# An antibody Fv against a clostridial nitrogen regulatory protein

The starting design is an antibody Fv that sits across helices and adjoining loops of its target, a nitrogen regulatory protein from Clostridia.

Starting design: VH: DVQLQESGPSLVKPSQTLSLTCSVTGDLVKKRRWSWIRKFPGNRLEYMGFVNKRGQSDYNPSLKSRISITRDTSKNQYYLDLNSVTTEDTATYYCANLTKNYWGQGTLVTVSA VL: DIVLTQSPATLSVTPGNSVSLSCRASQSIIHILHWYQQKSHESPRLLIKYAKLLQSGIPSRFSGSGSGTDFTLSINSVETEDFGMYFCQQGFGQLDTFGGGTKLEIK

Target: MKKLEIITRPEKLDIVKRILAKNEYSGMTVTAAMGCGHQKGVLKEFEQLNLDINLLPKIQIMTVVMDEDAEDIIQELQQQLSTGAVGDGKIFVSDVMDVIRIRTGERGEKTL

This is the structural model for those sequences.
Amino acid sequence: MKKLEIITRPEKLDIVKRILAKNEYSGMTVTAAMGCGHQKGVLKEFEQLNLDINLLPKIQIMTVVMDEDAEDIIQELQQQLSTGAVGDGKIFVSDVMDVIRIRTGERGEKTL
Amino acid sequence: DVQLQESGPSLVKPSQTLSLTCSVTGDLVKKRRWSWIRKFPGNRLEYMGFVNKRGQSDYNPSLKSRISITRDTSKNQYYLDLNSVTTEDTATYYCANLTKNYWGQGTLVTVSA
Amino acid sequence: DIVLTQSPATLSVTPGNSVSLSCRASQSIIHILHWYQQKSHESPRLLIKYAKLLQSGIPSRFSGSGSGTDFTLSINSVETEDFGMYFCQQGFGQLDTFGGGTKLEIK
């Protein structure tokens, strides 16, 4: 199983939800965030004013998918979230050893 | 390699129920959304509906009063039942998973007296 | 339901010429539109996902564009193997839908 942590622009939530739903993944956690990265070049005019505008609104979406689906989902997300501009965000991918449904104690892929 | 294979009668009389089976090999019916699509003699495609990984179904509104899509995860199959057929239901019927781009070969069903 | 309207219904073209096929959605589907080719006695063949993502094994003369409600499939320098039916399909709604199709035929 793979955990996908998708950091993207807030307006991209709908397309992320659609991609996951079509692959039969409806479980996700969405967190509001402020992000800073290599965006400083886009904000050069504000550096002269000493404003802290390097933090921009982002969302973080966390979900867990099966290994056989992960690469296809990642490719779809990368293509559909990309604008080509700085600030497009990142997808972090990590292995998940197990998932436990708190309500029932069920484990593994059947919880997804 | 995933294979979808439609099976069932090639001829159904008007007012009867059209029943088709899709047999899936190489993937698990319980894990995915599976659909039925039909192609009419005029080459028009119609999406009929699906059954999802939780066994829940939803249908094209034009068919909702007479269609049922179900599954049997122990046989790795899913089914189409279309009630009260007319000659306008003559079509090639496909089982498919559109997300994974899996398609059966299609089966022609003719509705005729 | 989301209605997809394809135009023209039929395109007659001489091989070597370029064509564009139109698909319009009754409401915004963002860019969740896919293009299929179907030849006689074959299952539909996926050409393009998400308006513009060319699928593996599909010739580069095929391209897609558009977003929102208006979408286009372009075929640069049509070849004889390209003749057949073309369908758009939306994946935005709870239920998928197909367009009425465009028949591409030799002039």
């Amino acid at each position: 199983m793979k955990k996908l942590e998708i950091i993207t622009r807030p307006e991209k939530l709908d397309i992320v939800k659609r991609i996951l739903a079509k692959n039969e993944y409806s479980g996700m956690t969405v967190t509001a965030a402020m992000g800073c990265g290599h965006q400083k070049g886009v904000l050069k005019e504000f550096e002269q004013l000493n404003l802290d505008i390097n933090l921009l609104p982002k969302i973080q979406i966390m979900t867990v998918v099966m290994d056989e689906d992960a690469e296809d989902i990642i490719q779809e997300l990368q293509q559909q979230l990309s604008t080509g501009a700085v600030g497009d965000g990142k997808i972090f991918v990590s292995d998940v050893m197990d998932v436990i449904r708190i309500r029932t104690g069920e484990r593994g892929e059947k919880t997804l | 390699d995933v294979q979808l294979q439609e099976s069932g009668p090639s001829l159904v009389k008007p007012s009867q129920t059209l029943s088709l089976t899709c047999s899936v090999t190489g993937d698990l019916v319980k894990k995915r959304r599976w659909s039925w699509i039909r192609k009419f003699p005029g080459n028009r495609l119609e999406y009929m509906g699906f059954v999802n990984k939780r066994g829940q179904s939803d249908y094209n509104p034009s068919l909702k009063s007479r269609i049922s899509i179900t599954r049997d995860t122990s046989k790795n199959q899913y089914y189409l039942d279309l009630n009260s057929v007319t000659t306008e239901d003559t079509a090639t019927y496909y089982c498919a998973n559109l997300t994974k781009n899996y398609w059966g070969q299609g089966t022609l069903v003719t509705v005729s007296a | 339901d989301i209605v997809l309207t394809q135009s023209p219904a039929t395109l007659s073209v001489t091989p070597g010429n370029s064509v564009s096929l139109s698909c319009r959605a009754s409401q915004s589907i963002i860019h969740i539109l896919h293009w299929y080719q179907q030849k006689s006695h074959e299952s539909p063949r996926l050409l393009i996902k998400y308006a513009k993502l060319l699928q593996s094994g599909i010739p580069s003369r095929f391209s897609g564009s558009g977003s929102g409600t208006d979408f286009t499939l372009s075929i640069n320098s049509v070849e004889t193997e390209d003749f057949g039916m073309y369908f758009c399909q939306q994946g935005f709604g709870q239920l998928d839908t197909f367009g009425g199709g465009t028949k591409l035929e030799i002039k």

Binder residues carry H: (heavy chain) or L: (light chain), target residues have no prefix, and numbering is sequential along each chain. Basic heavy-chain residues pair with E24, E68, D69, D72 and E109, while the light chain meets I15, R18, I19, K22, E76, Q79 and Q80.

All structures and effects on binding are computed estimates, untested by experiment. Each design modifies the incumbent, the best so far, and is compared with it.

## Design 1

Problem: H:K31 rests on M66 and pairs with E68 and E109, L:H31 hydrogen-bonds to Q80, and L:F92 lies against R18. Do H:K31R, L:H31R and L:F92W represent an improvement in predicted binding?

Solution: Yes, an improvement, and this becomes the incumbent. H:R31 keeps only E68, L:R31 bonds to the backbone of Q79 and S82, and L:W92 covers I15 as well as R18. The longer reach of the light-chain residues may help, though no swap is isolated.

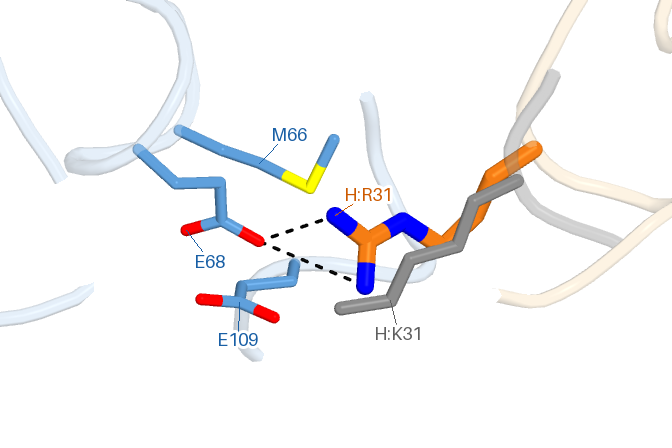
H:K31R beside M66, E68 and E109, with the old side chain gray, the new one orange and target residues blue. These views use one predicted model apiece and draw its polar contacts as dashes; only those that persist from model to model count as bonds in the text.

## Design 2

Problem: H:R33 forms a salt bridge with E24 near the like-charged K22, and L:L53 now rests on Q75. The claim is that H:R33N with L:L53H would impair recognition. True?

Solution: True, predicted recognition is greatly impaired, and the incumbent stays. The binder cannot be placed reliably, so its contacts are unknown. Losing the charge that faces E24 is one possible cause.

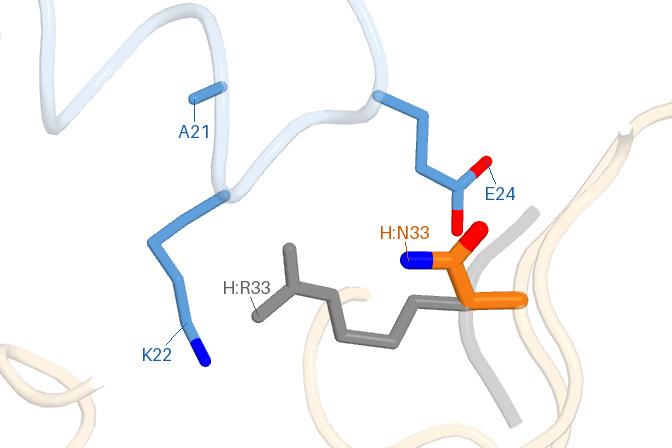
H:R33N with A21, K22 and E24.

## Design 3

Problem: L:L53K alone replaces the leucine against Q75. Is it favourable or unfavourable for binding?

Solution: Unfavourable in the prediction, so it is dropped. The lysine only grazes Q79, and L:W92 loses its backbone bond to R18, although H:N52 and H:R54 gain interactions with E24. Leucine probably fits this helix surface better than a flexible, charged side chain.

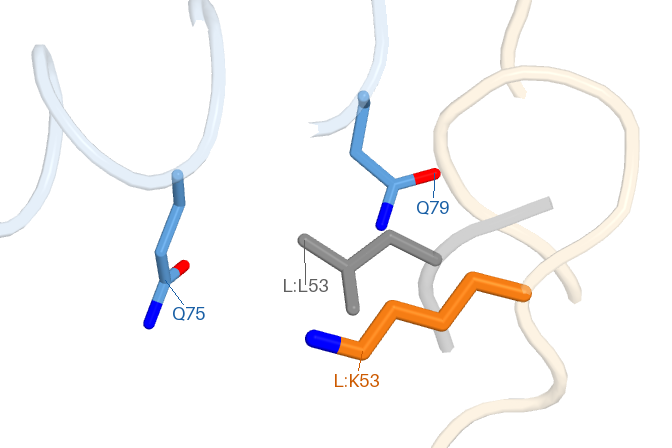
L:L53K with Q75 and Q79.

## Design 4

Problem: H:R31 pairs with E68, H:R33 pairs with E24, and L:L53 contacts Q75. Does combining H:R31N, H:R33Y and L:L53T improve binding, or is it a liability?

Solution: It is a large predicted liability, and the incumbent stands. No dependable pose emerges. Removing positive charge opposite an acidic surface may contribute, but the swaps cannot be judged separately.

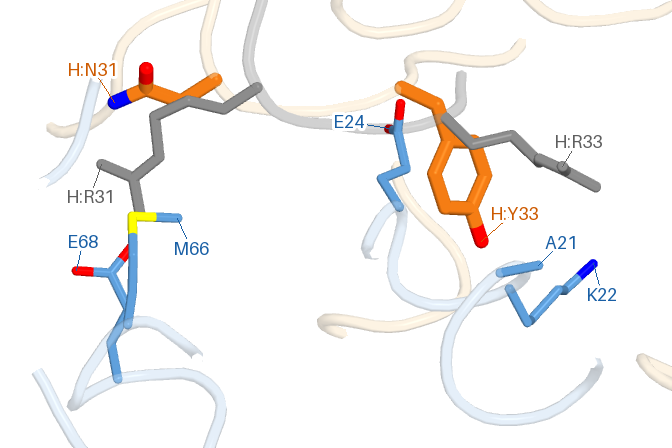
H:R33Y and H:R31N with A21, K22, E24, M66 and E68.

## Design 5

Problem: H:T99 hydrogen-bonds to the backbone of K22, a residue that L:Q94 only brushes. Is the variant with H:T99K and L:Q94I an improvement?

Solution: Yes, predicted binding improves, and both swaps carry forward. H:K99 bonds to N23, lies along D72 and forms a salt bridge with E76, while L:I94 still just brushes K22. The lysine, reaching the acidic helix, seems the likelier contributor, but is not tested alone.

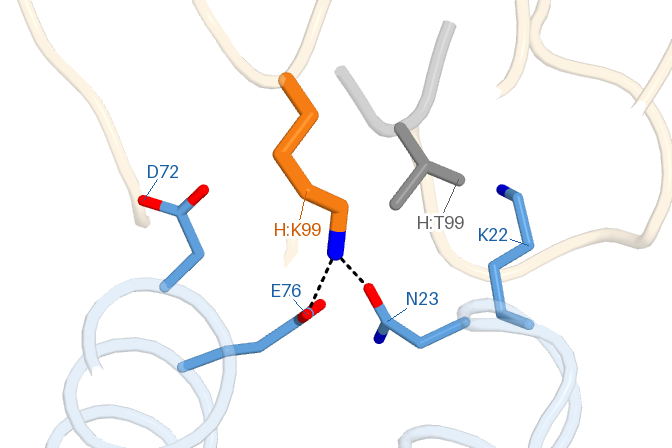
H:T99K with K22, N23, D72 and E76.

## Design 6

Problem: H:R54 bonds to the backbone of E24 and L112, L:L53 contacts Q75, and L:D96 pairs with K22. Is it true that H:R54S, L:L53I and L:D96Y would impair recognition?

Solution: True, modelled recognition is impaired, and none is kept. No new residue holds a lasting contact, and the binder shifts, with H:R32 taking over the E68 salt bridge from H:R31. The lost polar links may have helped set its position.

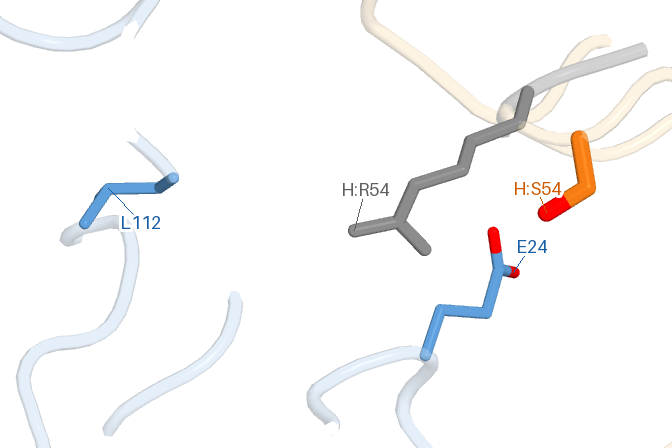
H:R54S with E24 and L112.

## Design 7

Problem: H:R31 pairs with E68, H:R54 holds the backbone of E24 and L112, and L:I30 lies against I15 and Q80. State whether combining H:R31F, H:R54G and L:I30R is favourable or unfavourable.

Solution: Strongly unfavourable for predicted binding, so the incumbent remains. H:F31 rests on M66, H:G54 has no stable contact, and L:R30 keeps I15 but loses Q80. The remaining packing apparently cannot replace the polar interactions removed.

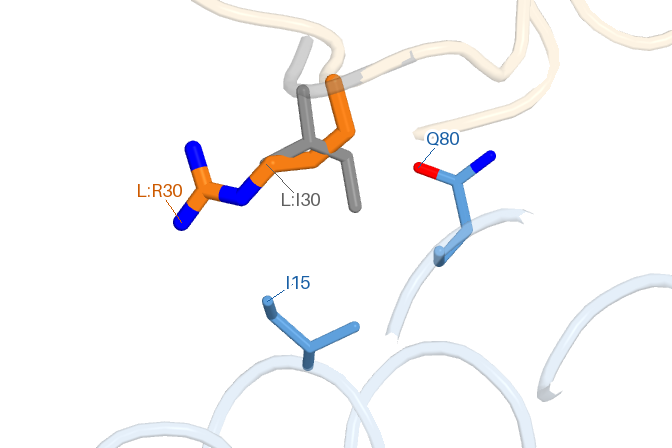
L:I30R with I15 and Q80.

## Design 8

Problem: H:K99 engages N23, D72 and E76, H:K100 pairs with D72, and L:I30 contacts I15 and Q80. Do H:K99T, H:K100R and L:I30L improve binding, or are they a liability?

Solution: They are a large computed liability and are discarded. In a shifted pose, H:T99 returns to the K22 backbone, H:R100 pairs with D69, and L:L30 merely skims D14. Losing the E76 salt bridge plausibly matters, and even the conservative swaps may disturb the fit.

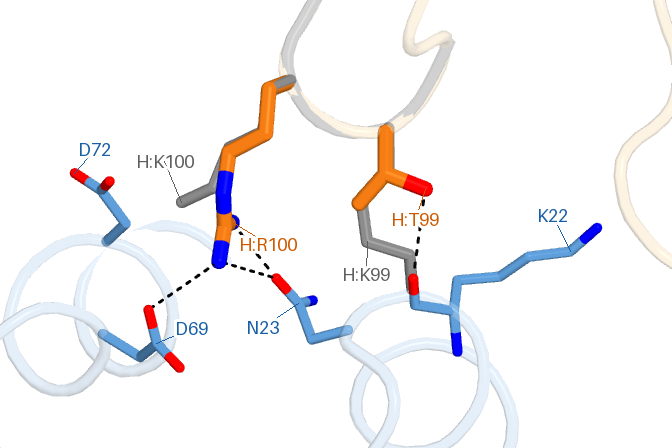
H:K100R and H:K99T with K22, N23, D69 and D72, the old binder laid onto the new pose.

## Design 9

Problem: L:I32 sits against Q80. Does the L:I32N variant represent an improvement in binding?

Solution: Yes, a predicted improvement, and it becomes the incumbent. L:N32 hydrogen-bonds to E76 and, through its backbone, to Q80. Nearby, L:I29 gains a backbone bond to Q80, L:K49 bonds to Q75, and L:W92 reaches I19. This lone swap earns the credit, probably because a small amide can bond to polar neighbours where isoleucine cannot.

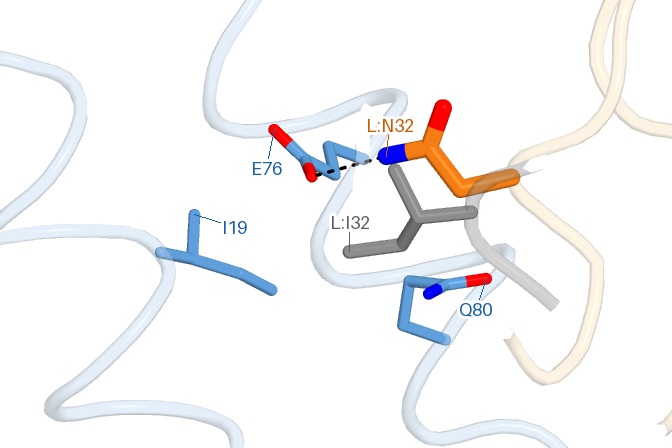
L:I32N with I19, E76 and Q80.

## Design 10

Problem: H:R31 pairs with E68, and the backbone of L:G93 bonds to K22. The claim is that H:R31N with L:G93D would impair recognition. True?

Solution: Not true; predicted recognition stays about steady, and the incumbent is retained. H:N31 hardly reaches E68, while L:D93 keeps the backbone bond and pairs with R18. The new salt bridge may offset the lost one, or neither may matter much.

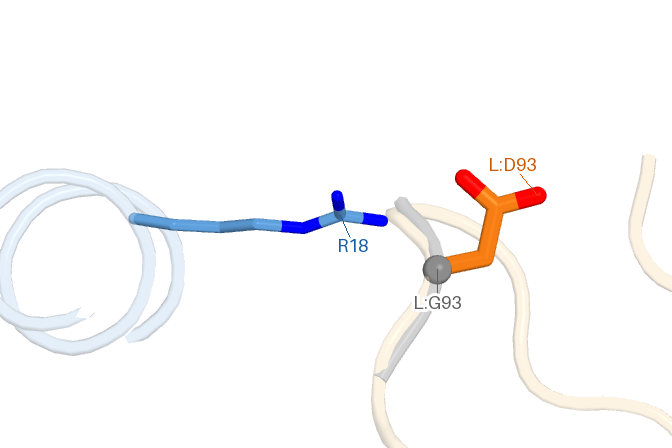
L:G93D with R18.

## Design 11

Problem: H:R31 pairs with E68, and the backbone of L:I29 bonds to Q80. Is H:R31P with L:I29W favourable or unfavourable?

Solution: Very unfavourable for modelled binding, and neither is kept. H:P31 only grazes E68 and L:W29 only grazes I15, while L:N32 loses its backbone bond to Q80 and L:W92 leaves I19. Rigid proline or bulky tryptophan could each distort its loop.

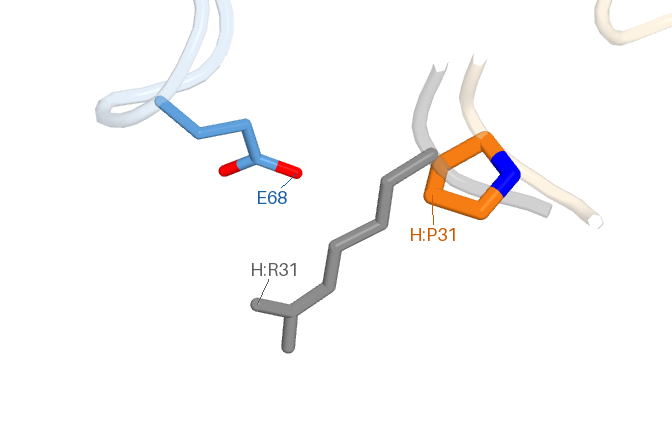
H:R31P with E68.

## Design 12

Problem: H:R33 engages E24 and the K22 backbone, L:I29 bonds to Q80, and L:R31 bonds to Q79, Q80 and S82. Do H:R33L, L:I29F and L:R31L improve binding, or are they a liability?

Solution: They are a severe predicted liability, leaving the incumbent in place. H:L33 scarcely meets E24, L:L31 scarcely meets Q79, and L:F29 has no settled contact. A likely reason is that leucine supplies neither arginine's charge nor its side-chain hydrogen bonds.

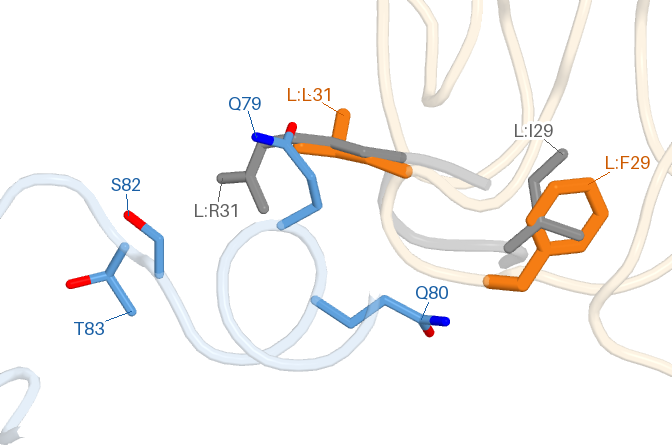
L:R31L and L:I29F with Q79, Q80, S82 and T83.

## Design 13

Problem: L:R31 bonds to Q79, Q80 and S82, L:W92 covers I15, R18, I19 and Q80, and L:I94 brushes K22. Do L:R31T, L:W92T and L:I94D represent an improvement?

Solution: No, a large regression in predicted binding, and all are dropped. L:T31 keeps only the bond to the Q79 backbone, L:T92 skims K22 and Q80, and L:D94 forms no salt bridge with nearby K22. The threonines appear too short to fill the old roles.

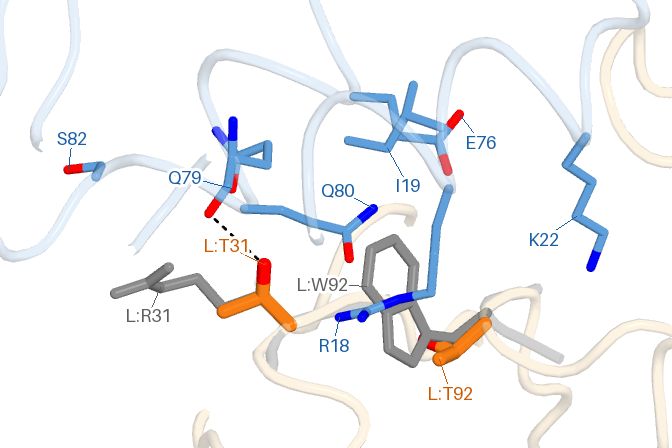
L:W92T and L:R31T with R18, I19, K22, E76, Q79, Q80 and S82.

## Design 14

Problem: H:R32 grazes E68, L:Y50 lies across Q75, E76 and Q79, and the backbone of L:G91 bonds to K22. Is it true that H:R32A, L:Y50T and L:G91N would impair recognition?

Solution: True, computed recognition falls sharply, and the incumbent holds. H:A32 has no lasting contact, L:T50 offers just a hydrogen bond to Q79, and L:N91 keeps the backbone bond. Lost aromatic packing may be responsible, though H:R33, H:K53 and H:K100 also lose interactions.

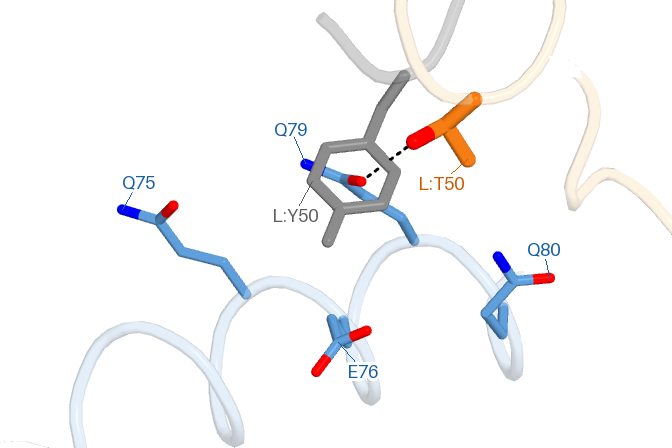
L:Y50T with Q75, E76, Q79 and Q80.

## Design 15

Problem: L:R31 bonds to Q79, Q80 and S82, and L:L53 now rests on Q79. State whether L:R31L with L:L53Y is favourable or unfavourable.

Solution: Highly unfavourable for predicted binding, so neither carries forward. L:Y53 still rests on Q79, but L:L31 only brushes Q79 and Q80. L:I29 and L:I30 lose their hold on Q80, and L:N32 its bond to E76, suggesting that the arginine helps seat the whole loop.

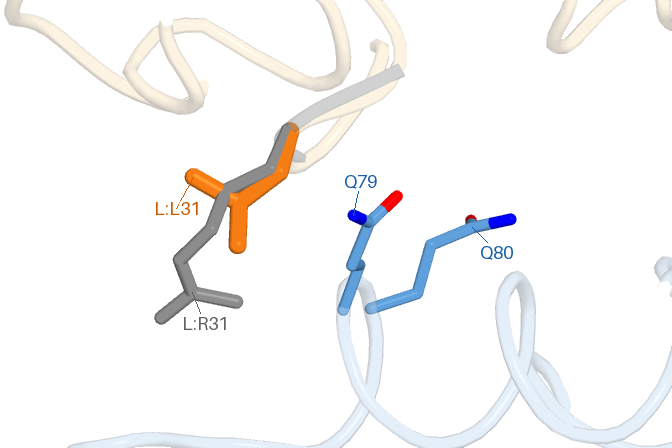
L:R31L with Q79 and Q80, the old binder laid onto the new pose.

## What this target wants

The overall best is design 9, predicted to bind far better than the start, with a confidently modelled interface. It carries H:K31R, H:T99K, L:H31R, L:I32N, L:F92W and L:Q94I.

Final design: VH: DVQLQESGPSLVKPSQTLSLTCSVTGDLVKRRRWSWIRKFPGNRLEYMGFVNKRGQSDYNPSLKSRISITRDTSKNQYYLDLNSVTTEDTATYYCANLKKNYWGQGTLVTVSA VL: DIVLTQSPATLSVTPGNSVSLSCRASQSIIRNLHWYQQKSHESPRLLIKYAKLLQSGIPSRFSGSGSGTDFTLSINSVETEDFGMYFCQQGWGILDTFGGGTKLEIK

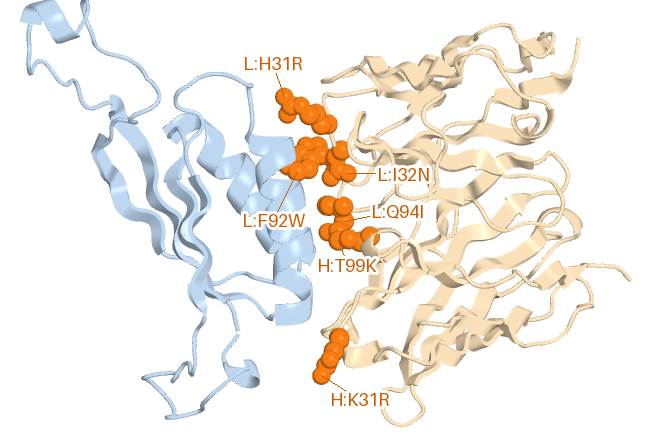
The whole final complex, with the target pale blue, the binder pale orange and side chains that differ from the start as orange spheres.

On the heavy chain, the predictions favour long, basic side chains: H:R33 and H:R54 around E24, and H:K99 and H:K100 against D72 and E76. The salt bridge from H:R31 to E68 looks more negotiable, at least when L:D93 can pair with R18.

On the light chain, they favour hydrogen-bond donors facing the stretch from E76 to S82, with a long arginine at L:31 and a compact asparagine at L:32, the only gain traced to a lone swap. They also favour broad aromatic rings at L:W92, over I15, R18 and I19, and at L:Y50, over Q75 to Q79. The best design keeps leucine at L:53 and an acid at L:96 opposite K22.

The predictions argue against lysine at L:53. They also discourage shrinking those aromatic rings, adding bulk at L:29, and replacing the arginines at H:33, H:54 or L:31 with uncharged residues, although these lessons are inferred from swaps made in groups.